# Changing an antibody Fv against a Thomasclavelia spiroformis macro domain protein

The target is a macro domain-containing protein from Thomasclavelia spiroformis.

Target sequence: MGFKIINGDITEIESDAIVNAANSYLRQGGGVCGAIFNKAGAKELQNECDQKGYCKPGEAIITKGYNLKAKYIIHAVGSDLS

Starting Fv, numbered sequentially along each chain: VH: QVQLLESGAELARPGASVKLSCKASGYTFTSYQMQWVRQRPGQGLEWIGAIFPNHGVARYSQKFKGKATLTADTSSSTASMQLSSLASEDSAVYYCARRENGKFYWGQGTSVTVSS VL: DIQMTQSPSSLSASLGGKVTITCKANQDINDFLAWYQHKPGKGPRLLIYYADDLESGISSRFSGSGSGRDYSFSISNLEPEDAATYYCLQTFYIEITFGGGTKLEIK

The two are predicted to dock like this:
């Protein structure tokens, strides 16, 4: 099973889950992260994220998708190059 | 329901250190950031920093890096702040606050007085 | 650095009147703006969150509005117990920022 590159808006993809490139504090960022939060509903998504606490680099947490077509969001925090 | 019990008033000499505590109850301590804020006499509120108790990771305002050290003890649901190298300008009321839903739930404040 | 400019720094108003306080951010804070009442010897009291949501148990005499960078807070039908210092607080970023405060006197 490979991967697919899709030319489209990740906030409009109909799937079980989409992946957010998250920061360790699980706060709304810019770019794709910002678009995900705004489309999902920034206040409700941020509230669930805040209750997950700190997420280490290399780890991930899952939240509801709220107003996204995806059912869930996987918030993945990139690993450091250490 | 949510309660933050802050430690008692501190009187310190210049150059000393003090450790303030904030014991939390009525919620899951590890699920929420704990904030620290101060107010100097006649001044506004200043953010010092925050700690994430689930991992013990802290963030600091640039102004308070090297002045404040934040810790959390999950076994006692207690957040603590150590203030080092105290000076007269560190005389203030210090608050802890739990952050939830864009809201802060505040403690009553701890007075720190630095005098020679 | 996120800066919050709160105006005015002080004001005086009559019982039964109305006051408006403003807060301007130097960056978009996406409505993550709260208003607190602070009286000496007590912790700050939350009045308004997310720009315009009234906290449970707070009088509807308090209201908030605004978006983006520009926010307003109003108290109508002023009562003696409204004398306090009021602060805005942005909670959009990890590092939070308070406005400079507004001291309200009731004459």
């Amino acid at each position: 099973m490979g991967f697919k590159i899709i030319n489209g808006d990740i906030t409009e993809i109909e799937s079980d889950a989409i992946v957010n490139a998250a920061n360790s504090y699980l706060r709304q960022g810019g770019g794709v992260c910002g678009a995900i939060f705004n489309k999902a509903g920034a206040k409700e998504l941020q509230n669930e994220c805040d209750q997950k606490g700190y997420c280490k680099p290399g780890e991930a947490i899952i939240t509801k998708g709220y107003n996204l077509k995806a059912k869930y969001i996987i918030h993945a925090v990139g690993s450091d190059l250490s | 329901q949510v309660q933050l019990l802050e430690s008692g008033a501190e009187l310190a000499r210049p150059g000393a250190s003090v450790k303030l505590s904030c014991k939390a109850s009525g919620y899951t301590f590890t699920s929420y950031q704990m904030q620290w804020v101060r107010q100097r006499p006649g001044q506004g509120l200043e953010w010092i920093g925050a700690i994430f108790p689930n991992h013990g990771v802290a963030r600091y305002s640039q102004k308070f890096k090297g002045k404040a050290t934040l810790t959390a003890d999950t076994s006692s649901s207690t957040a603590s702040m150590q203030l080092s190298s105290l000076a007269s300008e560190d005389s203030a009321v210090y608050y802890c606050a739990r952050r939830e839903n864009g809201k802060f739930y505040w403690g009553q404040g701890t007075s720190v007085t630095v005098s020679s | 650095d996120i800066q919050m400019t709160q105006s005015p720094s002080s004001l005086s108003a009559s019982l039964g009147g109305k006051v408006t306080i403003t807060c301007k951010a130097n960056q978009d804070i996406n409505d993550f703006l709260a208003w607190y009442q602070h009286k000496p010897g007590k912790g700050p009291r939350l009045l308004i969150y997310y720009a315009d949501d009234l906290e449970s148990g707070i009088s509807s005499r308090f209201s908030g509005s605004g978006s983006g960078r520009d926010y307003s807070f109003s108290i109508s039908n002023l009562e003696p117990e409204d004398a306090a210092t009021y602060y805005c607080l942005q909670t959009f970023y990890i590092e939070i920022t308070f406005g400079g405060g507004t001291k309200l006197e009731i004459k």

All structures and binding effects here are computed predictions, not experimental measurements.

## VH Asn101Asp and VL Ile94Glu

Problem: VH Asn101 rests against target Asn47, and VL Ile94 against target Tyr25 and Arg27. Could Asn101Asp with Ile94Glu weaken the interaction?

Solution: Yes, it is predicted to weaken greatly, so the starting design remains the current lead. No reliable bound arrangement emerges. Putting a charge where isoleucine meets a tyrosine ring may be costly, though the changes are not separated.

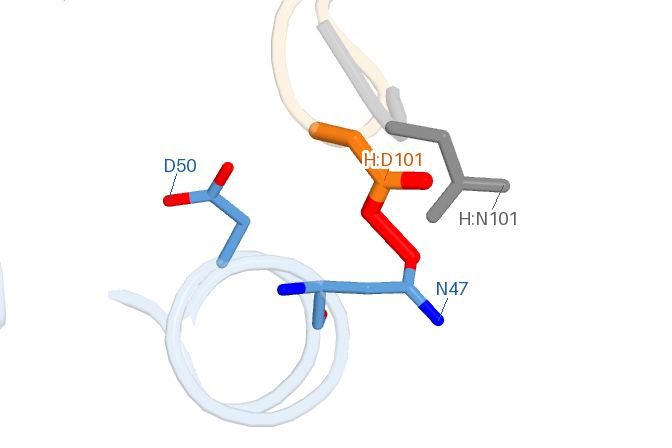
VH Asn101Asp near target Asn47 and Asp50, with the old side chain gray, the new one orange and target residues blue. Dashes in these pictures mark polar contacts in a single prediction; the description keeps to bonds found in a majority of the models.

## VH Phe52Ile and Arg99Tyr

Problem: VH Phe52 lies against target Tyr25, Gly53 and Tyr54, while VH Arg99 sits near the like-charged target Arg27. Do Phe52Ile and Arg99Tyr strengthen the binder's hold?

Solution: Yes, predicted binding is much stronger, and this candidate becomes the current lead. Ile52 keeps only the Gly53 contact, while Tyr99 packs and hydrogen-bonds with target Asp50. VL Tyr50 gains a hydrogen bond to target Asn47. Relief of charge repulsion plausibly contributes, but neither change is tested alone.

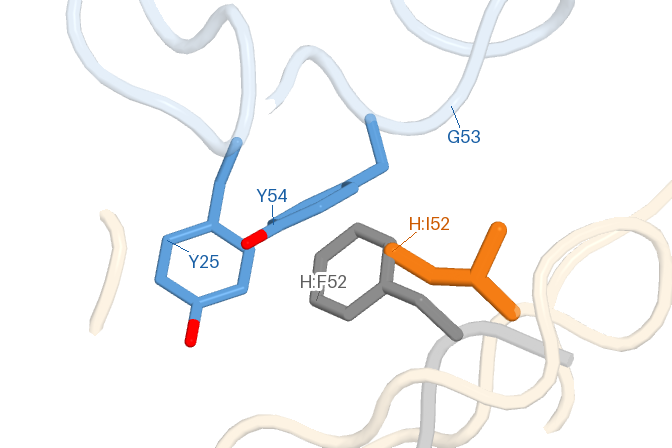
VH Phe52Ile with target Tyr25, Gly53 and Tyr54.

## VH Ser31Asn, His55Tyr and Asn101Asp

Problem: VH Ser31 has no stable contact, His55 touches target Tyr54 and hydrogen-bonds to target Lys52's backbone, and Asn101 meets target Asn47. Would Ser31Asn, His55Tyr and Asn101Asp be a step backward?

Solution: No, the prediction is more like standing still, and the current lead stays. Asn31 grazes target Gln51. Tyr55 and Asp101 preserve the packing, perhaps enough to make up for the lost hydrogen bonds to Lys52 and, from VL Tyr50, to Asn47.

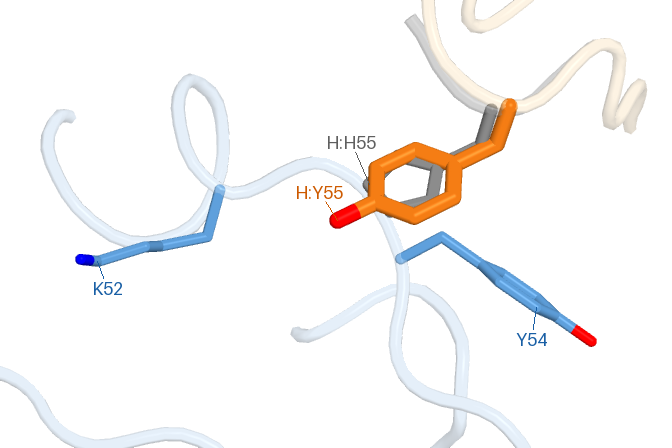
VH His55Tyr with target Lys52 and Tyr54.

## VH Ala58Ser, VH Tyr99Ile and VL Tyr93Arg

Problem: VH Ala58 brushes target Tyr25, VH Tyr99 bonds to target Asp50, and VL Tyr93 skims target Arg27. Where does a candidate with Ala58Ser, Tyr99Ile and Tyr93Arg stand against the current lead?

Solution: Far behind in predicted binding, with no dependable docking. Isoleucine lacks tyrosine's hydrogen-bonding group, and Arg93 brings positive charge near Arg27; either could be responsible.

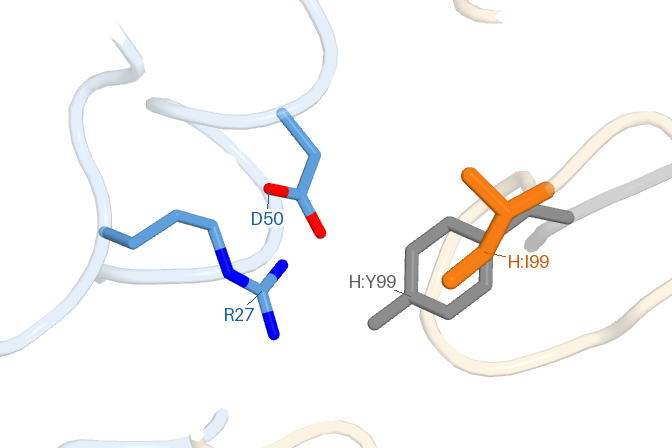
VH Tyr99Ile with target Arg27 and Asp50.

## VH Gln33Asn and His55Arg

Problem: VH Gln33 lightly touches target Asp50 and Gly53, and VH His55 engages target Lys52 and Tyr54. Do Gln33Asn and His55Arg help or hurt?

Solution: They are predicted to hurt badly and are dropped. The complex cannot be placed confidently. Arginine may be unwelcome near target Lys52 and Lys56, and the shorter asparagine may lose reach.

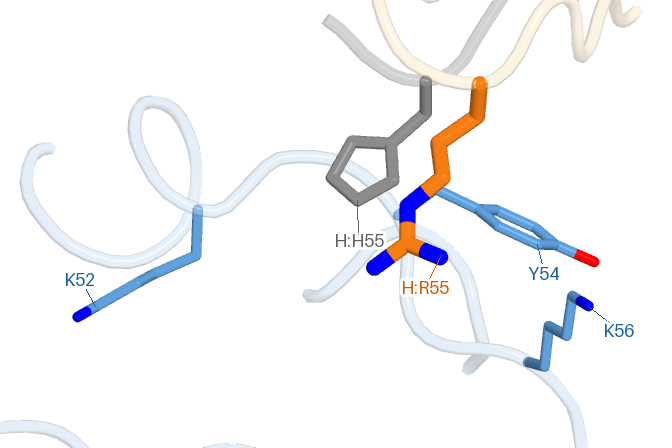
VH His55Arg with target Lys52, Tyr54 and Lys56.

## VH Asn54Trp and Asn101Asp

Problem: VH Asn54 just reaches target Gln51 and Lys52, and VH Asn101 leans on target Asn47. Could Asn54Trp with Asn101Asp weaken the interaction?

Solution: Unlikely; predicted binding stays similar, and the current lead is kept. Trp54 finds no lasting partner, suggesting a peripheral position. Asp101 still meets Asn47, although VL Tyr50 loses its bond there. This tolerance of Asp101 casts suspicion on VL Ile94Glu in the first candidate, albeit in a different background.

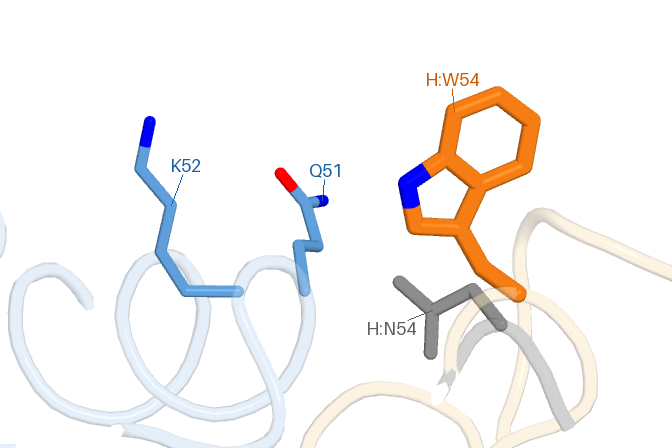
VH Asn54Trp with target Gln51 and Lys52.

## VH Ile52Ser and VL Thr91Glu

Problem: VH Ile52 sits against target Gly53, and the backbone of VL Thr91 hydrogen-bonds to target Arg27. Do Ile52Ser and Thr91Glu strengthen the hold?

Solution: No, modelled binding gets weaker, so neither is kept. Ser52 adds a hydrogen bond to Gly53's backbone, Glu91 retains the Arg27 bond, and VL Asp53 forms a salt bridge with target Lys43. However, VH Tyr99 loses its packing with target Asp50, and VL Tyr50 its bond to target Asn47. The new polar contacts may not repay these losses.

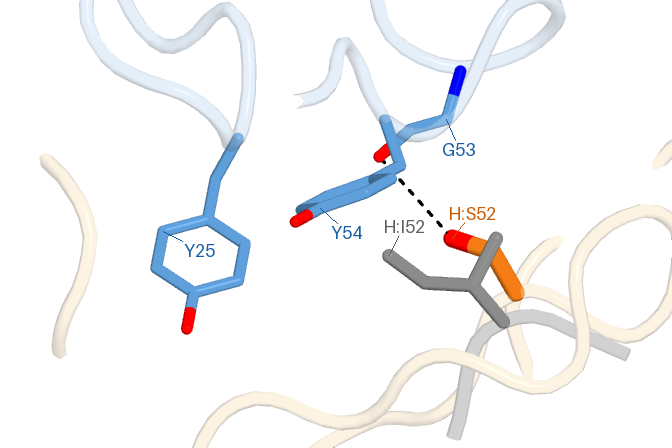
VH Ile52Ser with target Tyr25, Gly53 and Tyr54.

## VH Arg59Phe, VH Tyr99Asn and VL Phe32Leu

Problem: VH Arg59 contacts target Tyr25, VH Tyr99 engages target Asp50, and VL Phe32 nestles among target Gln28, Ala42, Lys43 and Gln46. Would Arg59Phe, Tyr99Asn and Phe32Leu be a step backward?

Solution: Yes, predicted binding worsens sharply, and the current lead stands. No trustworthy complex results. Losing the broad rings at VH 99 and VL 32 may leave gaps, though Arg59Phe could share the blame.

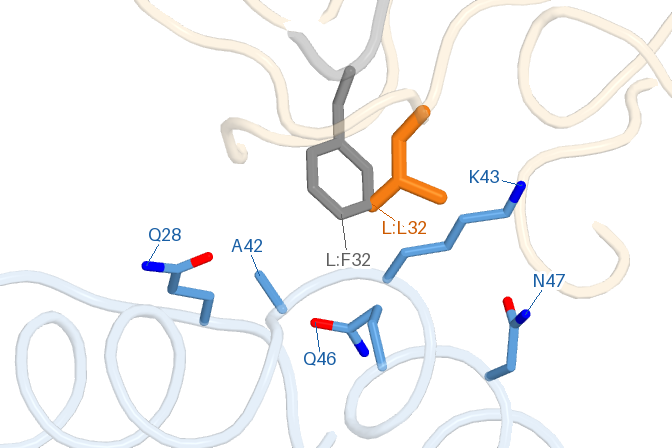
VL Phe32Leu with target Gln28, Ala42, Lys43, Gln46 and Asn47.

## VH Asn101Val and VL Asn30Asp

Problem: VH Asn101 touches target Asn47, and VL Asn30 hydrogen-bonds to target Asn38. Where do Asn101Val and Asn30Asp put the binder relative to the current lead?

Solution: Far behind, by prediction, with its placement uncertain. Valine may suit the polar helix poorly, while aspartate loses the amide's ability to donate a hydrogen bond.

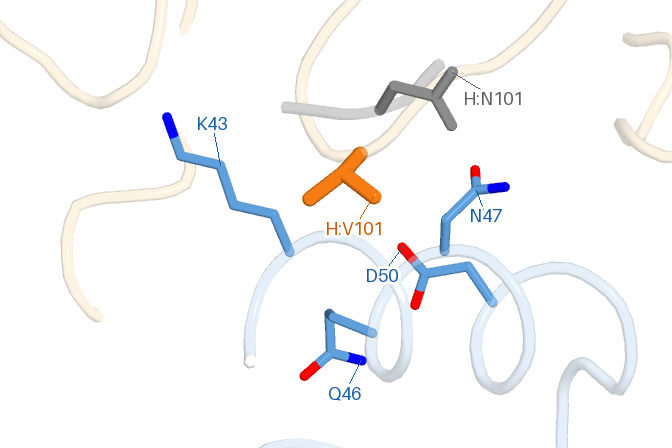
VH Asn101Val with target Lys43, Gln46, Asn47 and Asp50.

## VH His55Ile and Arg59Lys

Problem: VH His55 contacts target Tyr54 and Lys52's backbone, while VH Arg59 lies along target Tyr25. Do His55Ile and Arg59Lys help or hurt?

Solution: They hurt predicted binding greatly and are discarded. Both replacements still meet their tyrosines, and VH Ile52 gains contact with each. The Lys52 hydrogen bond disappears, but it also did with Tyr55, so the contacts do not explain the drop.

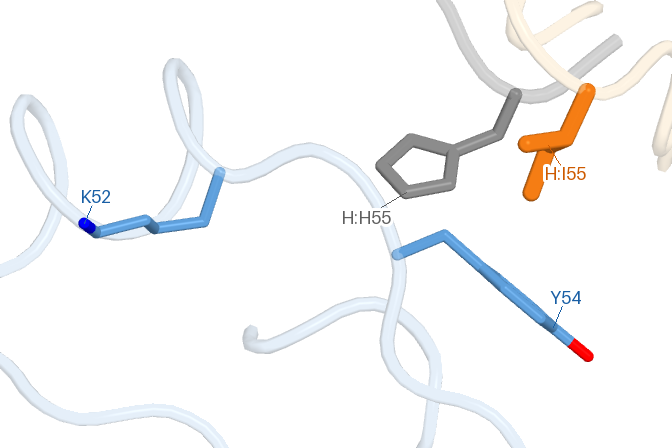
VH His55Ile with target Lys52 and Tyr54.

## VL Phe32Ile and Phe92Trp

Problem: VL Phe32 fits between target Gln28 and the helix bearing Lys43, and VL Phe92 also touches Gln28. Could Phe32Ile with Phe92Trp weaken the interaction?

Solution: Yes, a large loss is predicted, leaving the current lead in place. No convincing binding mode appears. Isoleucine may cover the helix less well than a flat ring, or tryptophan may crowd the Gln28 loop.

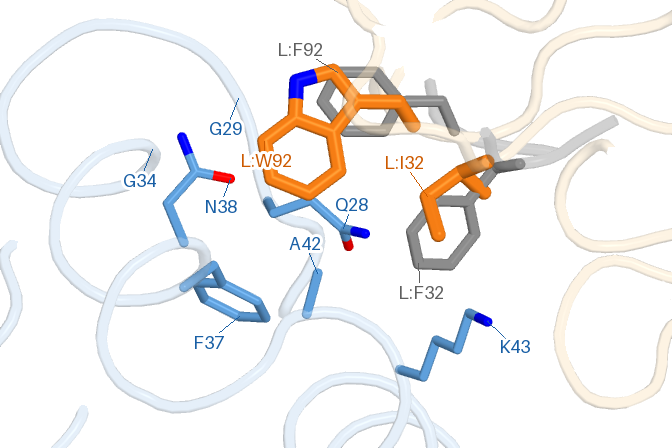
VL Phe92Trp and Phe32Ile with target residues including Gln28, Gly29, Asn38, Ala42 and Lys43.

## VH Tyr99His and VL Tyr93Gln

Problem: VH Tyr99 packs and bonds with target Asp50, while VL Tyr93 grazes target Arg27. Do Tyr99His and Tyr93Gln strengthen the hold?

Solution: No, computed binding is much weaker, and both are dropped. Gln93 still grazes Arg27, while His99 only brushes Arg27 and Asp50, perhaps because it is shorter. VH His55 also loses its bond to target Lys52, and VL Phe32 its contact with target Lys43.

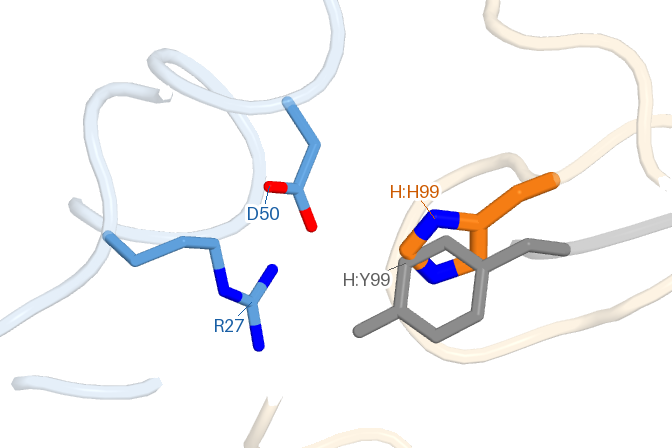
VH Tyr99His with target Arg27 and Asp50.

## VH His55Tyr, VH Asn101Asp and VL Ile96Phe

Problem: VH His55 engages target Lys52 and Tyr54, VH Asn101 meets target Asn47, and VL Ile96 has no regular partner. Would His55Tyr, Asn101Asp and Ile96Phe be a step backward?

Solution: No, they are a predicted step forward and give the new current lead. Tyr55 and Asp101 keep their packing, though VH Tyr99 loosens from target Asp50. Phe96 reaches target Arg27, and VL Phe92's backbone bonds to it. The same VH changes made little difference alongside Ser31Asn, so Phe96 probably drives the gain; aromatic rings pair well with arginine.

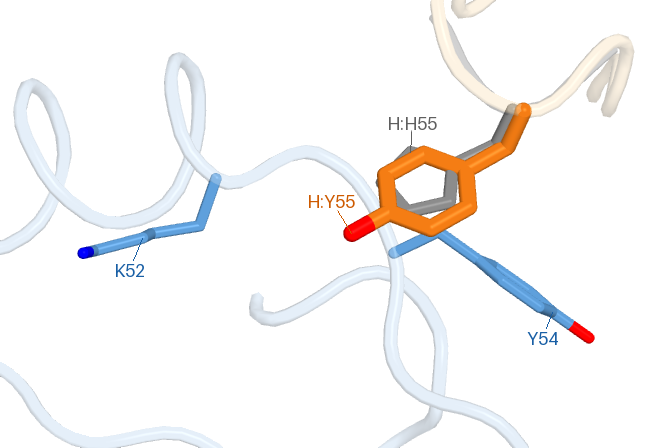
VH His55Tyr beside target Lys52 and Tyr54.

## VH Tyr99Ser and VL Phe32Asn

Problem: VH Tyr99 now only skims target Arg27 and Asp50, while VL Phe32 contacts target Gln28, Ala42, Lys43 and Gln46. Where do Tyr99Ser and Phe32Asn leave the binder relative to the current lead?

Solution: Far behind in the prediction, with no well-defined complex. Small polar side chains probably cannot fill the space these rings occupy.

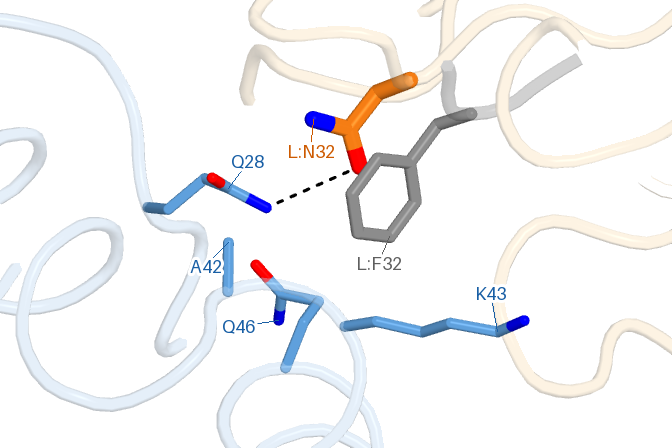
VL Phe32Asn with target Gln28, Ala42, Lys43 and Gln46.

## VH Ala58Gly and VL Tyr93Ser

Problem: VH Ala58 lightly touches target Tyr25, as VL Tyr93 does target Arg27. Do Ala58Gly and Tyr93Ser help or hurt?

Solution: They help predicted binding, making this candidate the current lead. Gly58 still grazes Tyr25, while Ser93's backbone hydrogen-bonds to Arg27. VH Ile52 gains contact with Tyr25, VL Phe92 with target Gly29, and VL Asn30 bonds to target Gln28. Smaller residues may let the loops settle closer, though neither change is isolated.

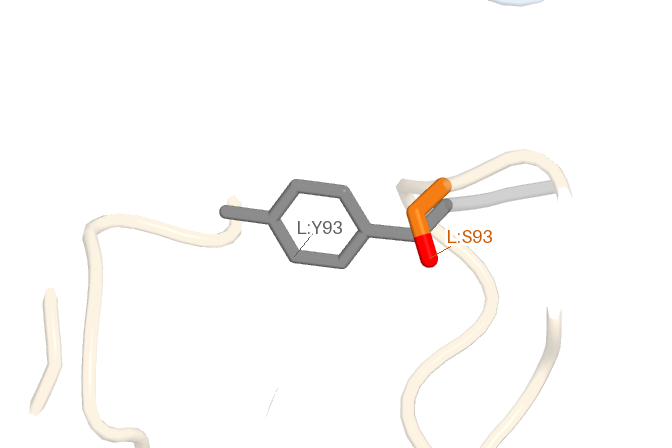
VL Tyr93Ser, with no target residue near enough to be drawn.

## The best design and what this target wants

Best design: VH: QVQLLESGAELARPGASVKLSCKASGYTFTSYQMQWVRQRPGQGLEWIGAIIPNYGVGRYSQKFKGKATLTADTSSSTASMQLSSLASEDSAVYYCARYEDGKFYWGQGTSVTVSS VL: DIQMTQSPSSLSASLGGKVTITCKANQDINDFLAWYQHKPGKGPRLLIYYADDLESGISSRFSGSGSGRDYSFSISNLEPEDAATYYCLQTFSIEFTFGGGTKLEIK

It carries VH Phe52Ile, His55Tyr, Ala58Gly, Arg99Tyr and Asn101Asp, plus VL Tyr93Ser and Ile96Phe. Its modelled interface is confident, and its predicted binding is far better than the starting design's.

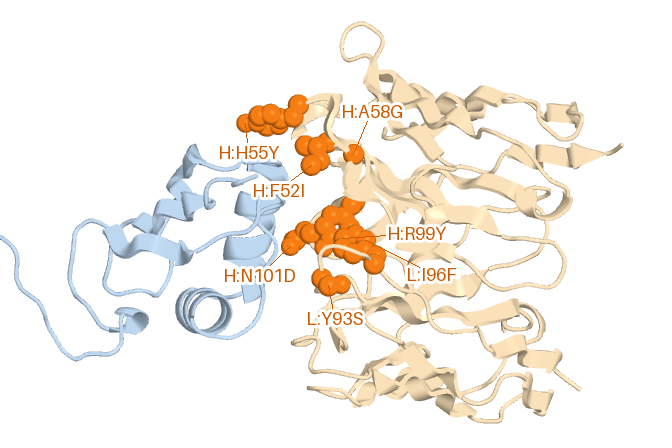
The final complex, with the target pale blue, the binder pale orange and changed side chains as orange spheres.

The predictions favor surrounding target Arg27 with backbone hydrogen bonds from VL 91 to 93, a small serine at VL 93, and nonpolar Ile94 and Phe96. They favor VL Phe32 against the target's Ala42 to Gln46 stretch, with VL Asn30 bonding to target Gln28 and Asn38. Target Tyr25 and Tyr54 suit packing from VH Ile52, Tyr55, Val57 and Arg59, while target Asn47 accepts asparagine or aspartate at VH 101. Tyrosine is favored at VH 99, despite its faint final contacts.

The predictions disfavor shrinking VL Phe32 or VH Tyr99, non-aromatic residues at VH 55, added positive charge near target Arg27, and trading nonpolar packing for polar groups. These warnings remain inferences, since every candidate combines changes.